Side-chain replacements in a minibinder against fumarate hydratase

The target is a fumarate hydratase from the Terrabacteria group, or possibly one domain of this enzyme, which interconverts fumarate and malate. The site comprises several beta strands, the loops around them and the amino-terminal segment.

Target sequence: MSNQAPSSLDVGERVVFSGRILCGRDAVLPKVCQLFADGKLDQLDADFNGAAILHTAVSNAGIGPTSSNKLEIEESFESLCEAGVRVFLGKGAIKPETVSILGDHEAIFAVVPPVTALMGKGMRTRRCVAFPELGMEALYEIELEECPAIVAAAHGRSIF

The starting binder has 64 residues, with two strands followed by two helices: EIYYYPNYYDGDGGFSYIRRSSFNERGKKIWAEAIFENLEEYLKTGDEEYLREVLVLAKYAFLN

Predicted complex (target, then binder):
Amino acid sequence: MSNQAPSSLDVGERVVFSGRILCGRDAVLPKVCQLFADGKLDQLDADFNGAAILHTAVSNAGIGPTSSNKLEIEESFESLCEAGVRVFLGKGAIKPETVSILGDHEAIFAVVPPVTALMGKGMRTRRCVAFPELGMEALYEIELEECPAIVAAAHGRSIF
Amino acid sequence: EIYYYPNYYDGDGGFSYIRRSSFNERGKKIWAEAIFENLEEYLKTGDEEYLREVLVLAKYAFLN
């Protein structure tokens, strides 16, 4: 079984992602970053080291990726990389500064399609990890099966 | 194939991975929907970032 880091992938590559992934976007990611800054991230029932994050809210009806280039989301990349996140899934053109930050941490950003139809069948479990008062905007963990993506940023370069 | 094993491990054998893959016919249709969604946003807002996304997705999902 191959043991290779996500940075072994390059921009433009077609990939599929399977397994556990954290879900959060503009309401919750600043709160997660604050916990990290306060040295309290380990209070969450999730390990961010080597983790992946999908930029979406999570509801009983499903998920729908939001644009990753929103201010609150783009400001979260550096803190999350410092916490050990290496894979970010979302959509939209992120800024060159964000692309550089990802490259510095050997992390990647990949764009996913509108995933409601696919991920409704692939989302067999979901778990609220933190901030349940935010409802569908809370930090969730879900499990994906063969989610298609295109590597959009890696190694300080991007397809944008 | 490339496999990614994040350090996130809860002790029940759950792993996450990424591997290279060609998209199937259903995947291609889903990417076409992503392109239309971005085109609609471009037409609605005039924001050229959405048009850039249309062109990038078309290139890498279909024309590569």
């Amino acid at each position: 079984m191959s043991n290779q880091a996500p940075s072994s992938l390059d921009v433009g590559e077609r990939v599929v992602f399977s397994g556990r992934i954290l879900c959060g976007r503009d309401a919750v990611l600043p709160k997660v970053c604050q916990l990290f800054a306060d040295g309290k991230l380990d209070q969450l029932d999730a390990d961010f080291n080597g983790a992946a994050i999908l930029h979406t809210a999570v509801s009983n009806a499903g998920i729908g990726p939001t644009s990753s280039n929103k201010l609150e989301i783009e400001e979260s990349f550096e803190s999350l990389c410092e916490a050990g996140v290496r894979v970010f899934l979302g959509k939209g053109a992120i800024k060159p500064e964000t692309v550089s930050i990802l490259g510095d941490h050997e992390a990647i950003f990949a764009v996913v399609p509108p995933v409601t139809a696919l991920m409704g069948k692939g989302m067999r479990t979901r778990r609220c990890v933190a901030f349940p008062e935010l409802g569908m905007e809370a930090l969730y963990e879900i499990e994906l099966e063969e989610c298609p993506a295109i590597v959009a940023a890696a190694h300080g370069r991007s397809i944008f | 194939e490339i496999y990614y094993y994040p350090n996130y491990y809860d002790g029940d054998g759950g792993f996450s991975y990424i591997r290279r893959s060609s998209f199937n016919e259903r995947g291609k249709k889903i990417w076409a929907e992503a392109i239309f969604e971005n085109l609609e946003e471009y037409l609605k807002t005039g924001d050229e970032e959405y048009l850039r996304e249309v062109l990038v997705l078309a290139k890498y999902a279909f024309l590569n």

All structures here, and the effect of every replacement, are computed rather than measured. Each design is compared with the reference, the best design so far, which is initially the starting binder.

The first design changes glutamate 49 to glutamine and alanine 61 to glutamine, both in the binder's second helix. Glu49 hydrogen-bonds to target Asn69, and the backbone of Ala61 to target Arg14. We can call the pair a predicted loser for binding, and it is dropped. The variant cannot be placed reliably on the target, so contacts offer no explanation and neither replacement can be singled out.

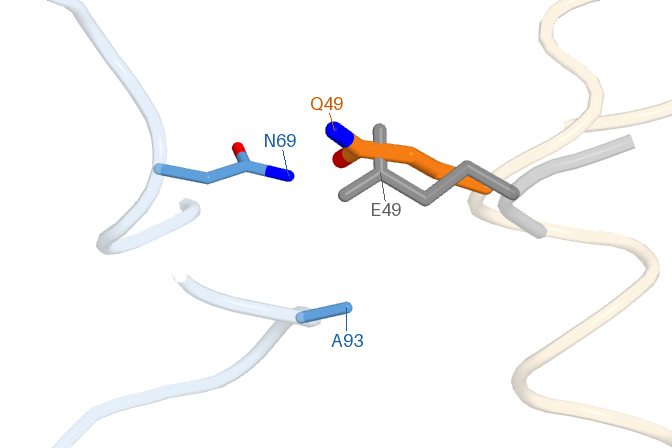
Glutamate 49 to glutamine, laid onto the reference pose near target Asn69 and Ala93, with the old side chain gray, the new one orange and target residues blue. Throughout, dashed lines are the polar contacts of just the one model drawn; a bond that most other predictions lack is treated as absent in the text.

The next design changes tyrosine 5 to phenylalanine, at a loop position that only grazes target Asn3. If this replacement is made, predicted binding is comparable, and the reference stands. Phe5 meets target Val87 and binder Tyr9 gains contacts, while binder Ile18 leaves target Phe17 and Val87. The gains and losses may simply cancel.

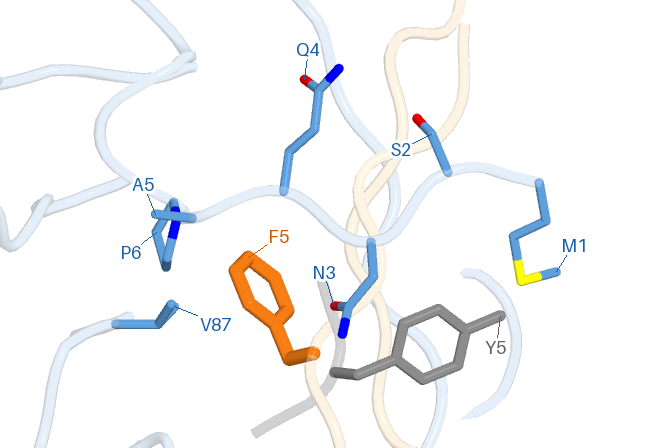
Tyrosine 5 to phenylalanine, with target Met1 through Pro6 and Val87.

In the first helix, isoleucine 30 is changed to leucine. Ile30 rests against target Pro113 and Leu118. Once leucine is introduced, the binder is predicted to bind far more tightly, and this design becomes the reference. Leu30 retains only the proline contact, and binder Ala34 loses target Pro114, so the contacts do not explain the gain. Leucine, which is unbranched at its beta carbon, may suit the helix better while remaining hydrophobic and of similar size.

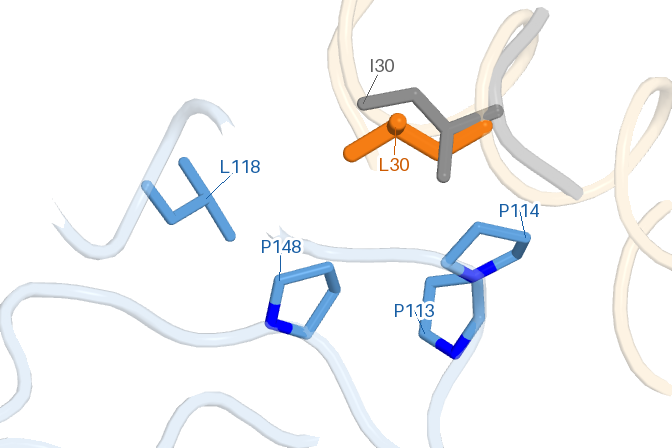
Isoleucine 30 to leucine, with target Pro113, Pro114, Leu118 and Pro148.

Changing alanine 61 to valine alters a residue whose backbone hydrogen-bonds to target Arg14. In the model, this renders the binder far less sticky toward the target, so alanine stays. Val61 touches target Ile150 but loses the hydrogen bond, and new contacts from binder Ile2 and Tyr5 do not compensate. A larger side chain may displace the helix end, which would also fit the earlier design containing Gln61.

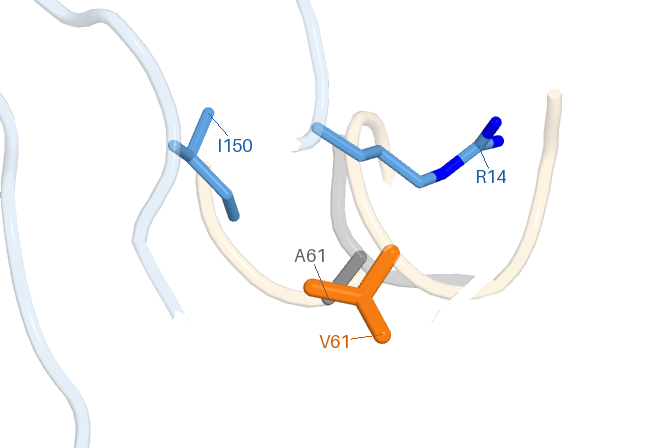
Alanine 61 to valine, with target Arg14 and Ile150.

Another design combines phenylalanine 23 to leucine with tyrosine 60 to aspartate. Phe23, in a loop, lies against target Arg14, Pro148 and Ile150. Tyr60, in the second helix, contacts target Gly12, Ile150 and Ile159, and its backbone bonds to target Arg14. For the modelled complex, the pair is a strongly affinity-reducing change and is discarded. No dependable pose emerges. Removing two rings from around target Ile150 and adding a charge probably spoils hydrophobic packing, though each replacement's share is unknown.

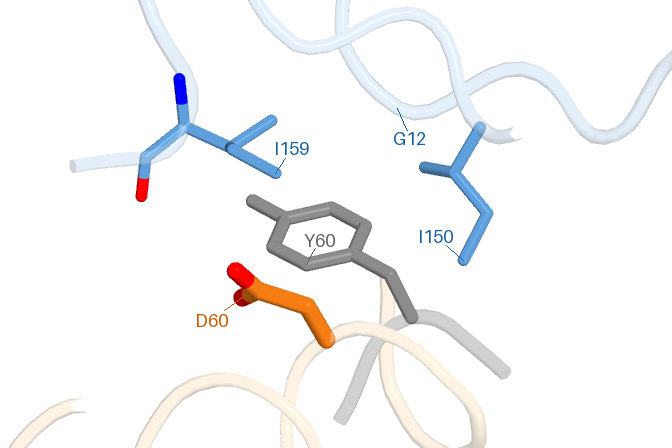
Tyrosine 60 to aspartate, laid onto the reference pose beside target Gly12, Ile150 and Ile159.

Next, leucine 30, which touches target Pro113, is changed to phenylalanine. The predicted binding outlook is negative, and leucine is retained. The ring reaches target Val115, Ala117 and Leu118 as well as Pro113, so touching more residues does not guarantee a better fit. This position seems to prefer a medium-sized side chain that sits easily in a helix.

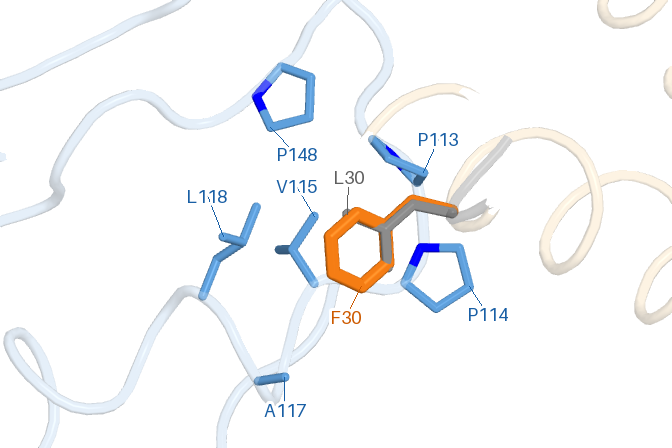
Leucine 30 to phenylalanine, with target Pro113, Val115, Ala117 and Leu118.

On the second strand, serine 16 is changed to asparagine. Ser16 contacts target Gly19 and hydrogen-bonds to the backbone of target Arg20. We can call this neutral for predicted binding, leaving the reference unchanged. Asn16 makes both interactions, suggesting that one small polar residue can stand in for the other. Nearby, binder Tyr17 gains a hydrogen bond to target Glu146, and binder Ile18 loses target Val87.

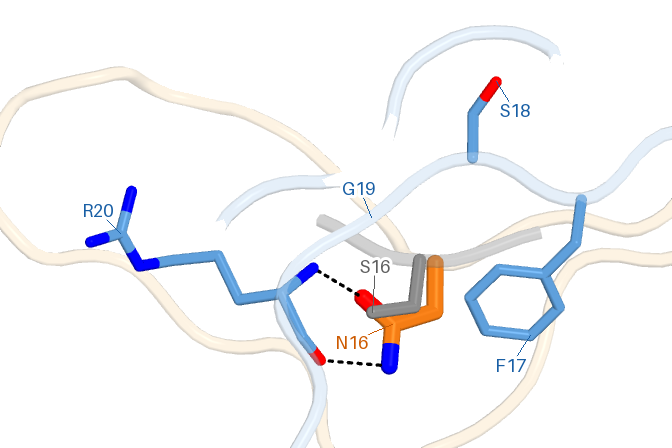
Serine 16 to asparagine, with target Phe17 through Arg20.

Glutamate 53 to serine shortens a second-helix residue that, in the reference, only brushes target Gly92, Ala93, Val111 and Phe160. If it is made, binding is expected to be similar, and the replacement is not kept. Ser53 just reaches target Phe160. With such light contact, neither length nor charge appears to matter much here.

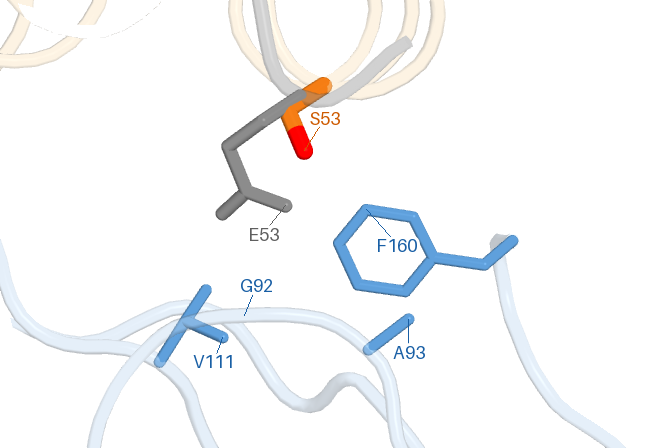
Glutamate 53 to serine, with target Gly92, Ala93, Val111 and Phe160.

The following design changes arginine 19 to isoleucine in the second strand. Arg19 pairs backbone to backbone with target Val16, lies against it, and forms a salt bridge with target Glu146. Once isoleucine is introduced, predicted binding becomes far weaker, so arginine stays. No trustworthy pose results. Isoleucine generally suits strands, which makes loss of the long, charged side chain the more plausible cause.

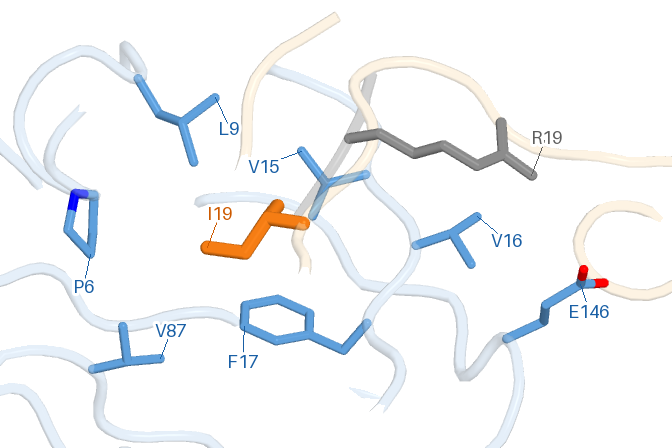
Arginine 19 to isoleucine, with target residues including Val15, Val16, Phe17 and Glu146.

Arginine 19 to tyrosine is then paired with alanine 34 to methionine. Arg19 has the contacts just described, and Ala34, in the first helix, touches target Pro113. Together they render the modelled binder less sticky toward the target, and neither is kept. Tyr19 preserves the interactions with target Val16 but lacks the salt bridge, while Met34 spreads across target Lys91, Pro113 and Pro114. The lost charge would fit both designs altered at position 19, although methionine's bulk may also contribute.

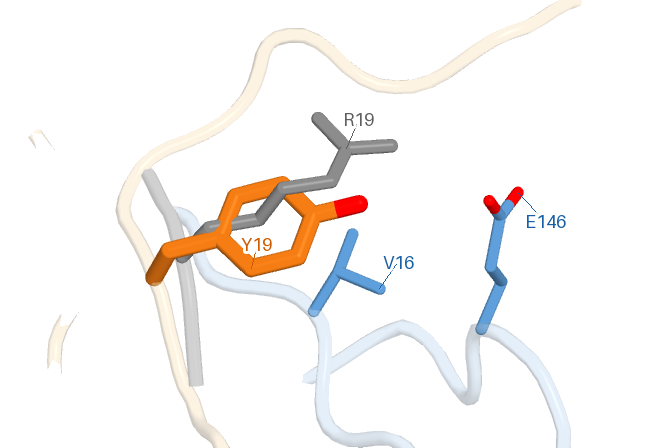
Arginine 19 to tyrosine, with target Val16 and Glu146.

Another pair is serine 16 to tyrosine and glycine 27 to glutamate. Ser16 engages target Gly19 and Arg20, whereas Gly27, in the first helix, has no consistent partner. For the complex, this is a predicted affinity-enhancing change, and both replacements enter the reference. Tyr16 lies among target Pro6, Phe17, Gly19, Ala51, Ala52 and Val87 and hydrogen-bonds to the backbone of target Gly50. Glu27 meets target Pro148, and binder Ala34 regains target Pro114. The ring may fill a largely nonpolar hollow and removing glycine may steady the helix, but the two effects cannot be separated.

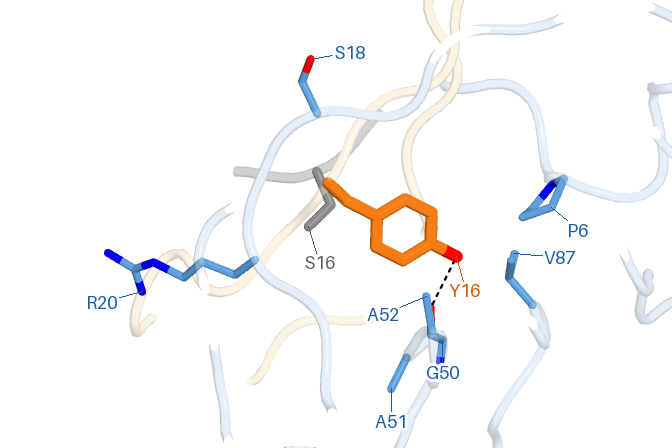
Serine 16 to tyrosine, with target residues including Pro6, Gly50, Ala51, Ala52 and Val87.

Glutamate 33 to asparagine alters a first-helix residue resting on target Pro114. The computed binding outlook is neutral, and the reference stands. The shorter Asn33 hardly reaches that proline, suggesting that this contact contributes little.

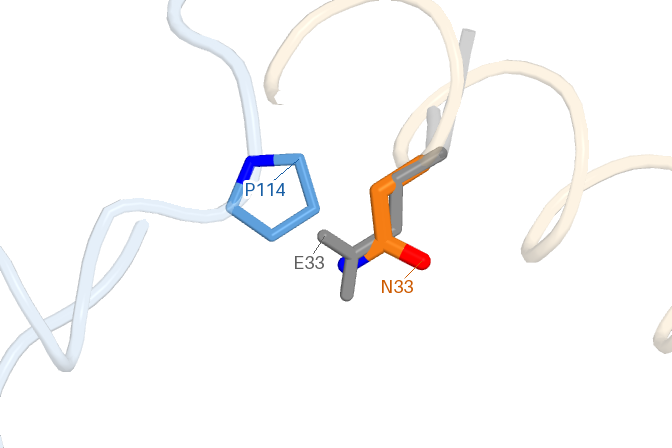
Glutamate 33 to asparagine, with target Pro114.

In the second strand, isoleucine 18 is changed to glutamine. Ile18 sits against the hydrophobic target residues Leu9, Val15 and Phe17. We can call this a predicted winner for binding, and it becomes the reference. The pose shifts, and Gln18 lies against target Val16, taking over the backbone pairing previously made by binder Arg19. Binder Tyr5 gains target Ala5 and Pro6, and binder Tyr8 gains target Ala51, while binder Phe15 and Tyr16 lose hydrogen bonds to target Arg20 and Gly50, respectively. The strand appears to slip by one residue, perhaps because glutamine is better accommodated away from the hydrophobic patch. The benefit probably belongs to the whole rearrangement.

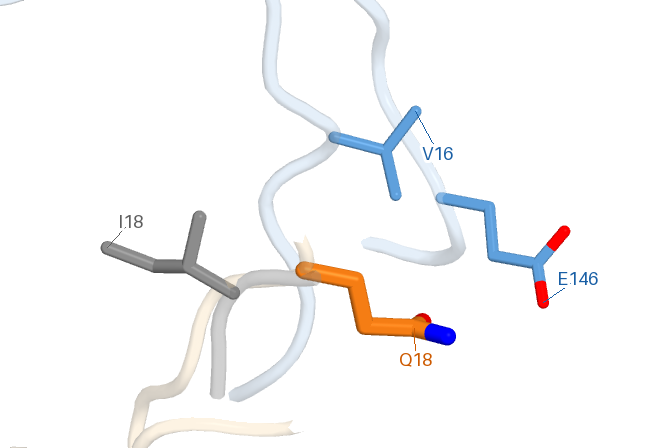
Isoleucine 18 to glutamine, with the old binder laid onto the new pose near target Val16 and Glu146.

Tyrosine 60 to isoleucine replaces the ring that contacts target Gly12, Ile150 and Ile159. If it is made, predicted binding is about the same, and tyrosine stays. Ile60 keeps the backbone hydrogen bond to target Arg14 and lies against that residue and target Ile150 and Ile159. Elsewhere, polar contacts form as binder Tyr5 loses some packing. Hydrophobic bulk seems sufficient here, even without a ring.

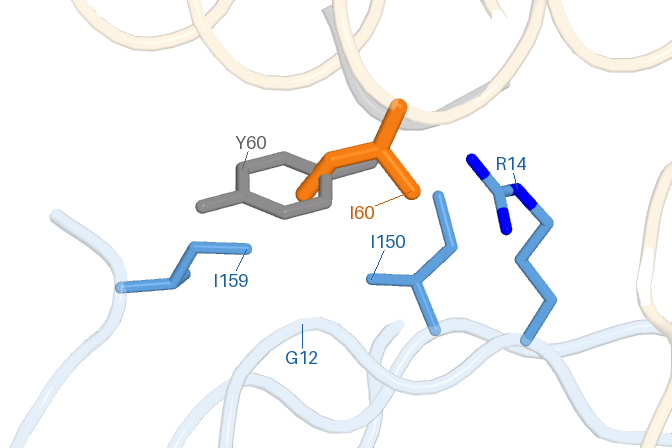
Tyrosine 60 to isoleucine, with target Gly12, Arg14, Ile150 and Ile159.

Tyrosine 60 to isoleucine is next combined with tryptophan 31 to asparagine. From the first helix, Trp31 spans target Val111 through Pro113 and Pro148 through Ile150. Once both are introduced, the binder is expected to bind far more weakly, and the design is set aside. Asn31 makes no lasting contact, Ile60 touches target Val111 and Ile150, and binder Leu30 and Glu33 come away from the target's prolines. Because Ile60 alone is neutral, losing tryptophan's broad nonpolar face is the likely cause.

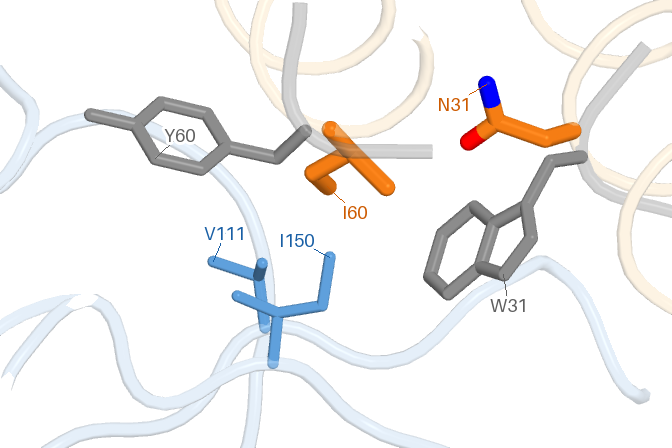
Tyrosine 60 to isoleucine and tryptophan 31 to asparagine, with the old binder laid onto the new pose near target Val111 and Ile150.

On the first strand, tyrosine 4 is changed to isoleucine. Tyr4 touches target Met1 and pairs its backbone with that of target Gln4. The replacement renders the modelled binder no more or less sticky and is not kept. Ile4 instead contacts target Pro6 and Val87, and binder Tyr8 loses target Ala51. New hydrophobic packing may offset the lost pairing.

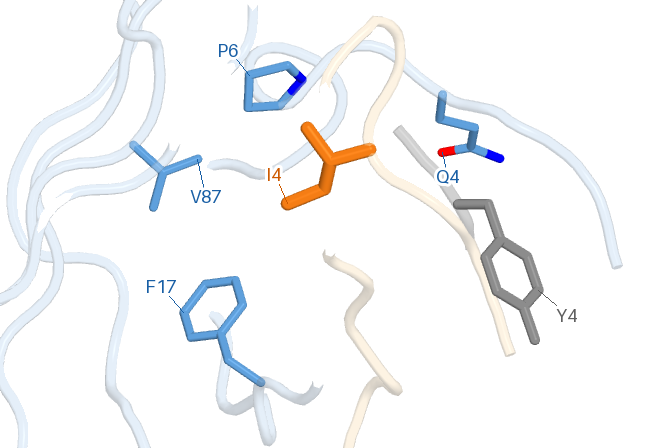
Tyrosine 4 to isoleucine, with the old binder laid onto the new pose near target Gln4, Pro6, Phe17 and Val87.

Tyrosine 4 to tryptophan starts from the same contacts with target Met1 and Gln4. For the complex, this is computed to be an affinity-neutral change, and the reference stands. Trp4 preserves both interactions, with some contacts exchanged elsewhere. The position seems tolerant of differently shaped hydrophobic side chains.

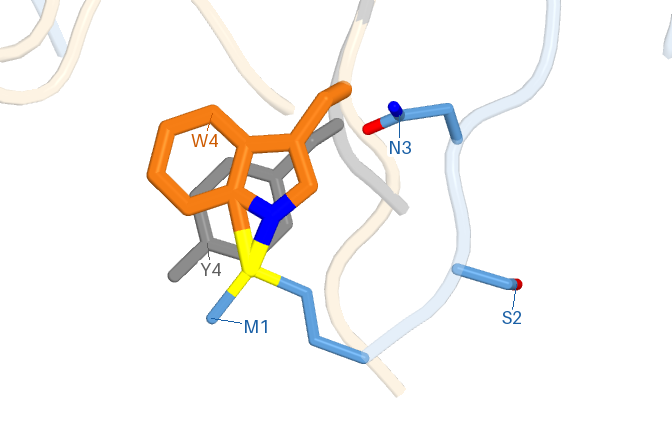
Tyrosine 4 to tryptophan, with target Met1, Ser2 and Asn3.

Serine 21 to aspartate adds a charge to a loop residue whose backbone hydrogen-bonds to target Arg14. The predicted binding outlook is neutral, so serine remains. Asp21 keeps that bond without forming a salt bridge, while binder Tyr5 and Tyr8 lose some packing. An interaction made through the backbone presumably depends little on the side chain.

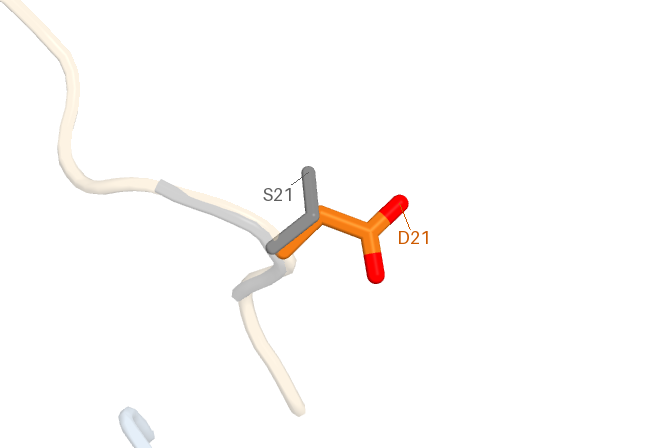
Serine 21 to aspartate, with no target residue near enough to be drawn.

Glycine 14 to histidine adds a side chain to a loop residue that pairs backbone to backbone with target Arg20. We can call it neutral for expected binding, and it is not adopted. His14 loses the bond and only skims target Ser18, Gly19 and Arg20, and binder Tyr8 leaves target Ala51. Pairing at this end of the strand appears dispensable.

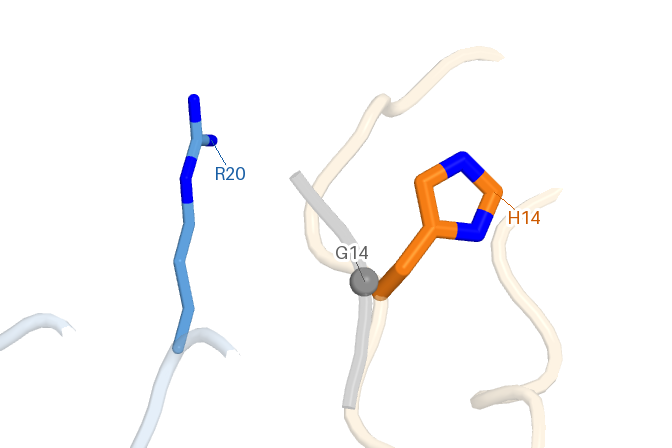
Glycine 14 to histidine, with target Arg20.

The best design overall carries serine 16 to tyrosine, isoleucine 18 to glutamine, glycine 27 to glutamate and isoleucine 30 to leucine. Its interface is modelled with confidence, and its predicted binding is far better than that of the starting binder.

Its sequence is: EIYYYPNYYDGDGGFYYQRRSSFNEREKKLWAEAIFENLEEYLKTGDEEYLREVLVLAKYAFLN

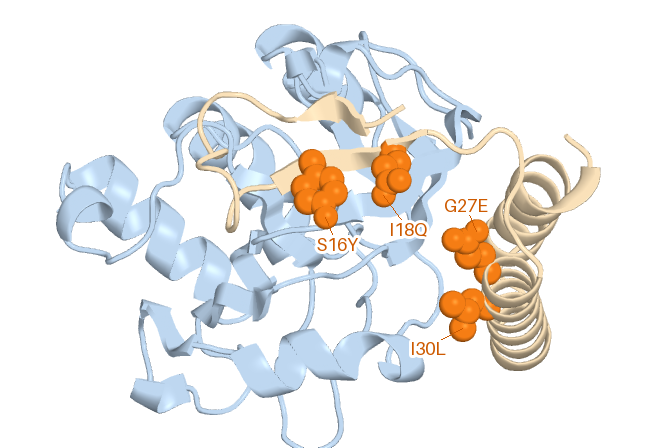
The whole final complex, with the target pale blue, the binder pale orange and side chains that differ from the start as orange spheres.

Against this target, the predictions favor a binder strand paired along target Arg14 to Ser18. Glutamine is preferred to isoleucine at binder position 18, and Tyr16 and Glu27 are supported as a pair. In the final arrangement, binder Phe15 occupies the hollow by target Phe17, Ala52 and Val87, while binder Tyr16 pairs with target Ser18. Arginine is favored at binder position 19, although it is tested only before the shift that moves its salt bridge from target Glu146 to Glu13.

The predictions also favor hydrophobic cover around target Pro113, Pro148, Ile150 and Ile159. The binder supplies this with tryptophan at 31, leucine at 30 and tyrosine or isoleucine at 60, probably aided by phenylalanine at 23. Binder positions 4, 5, 14, 21, 33 and 53 tolerate the replacements tried. The changes to avoid are isoleucine or phenylalanine at 30, added bulk at 61, loss of the positive charge at 19 and, on the evidence of paired replacements, small polar or charged side chains at 31 and 60.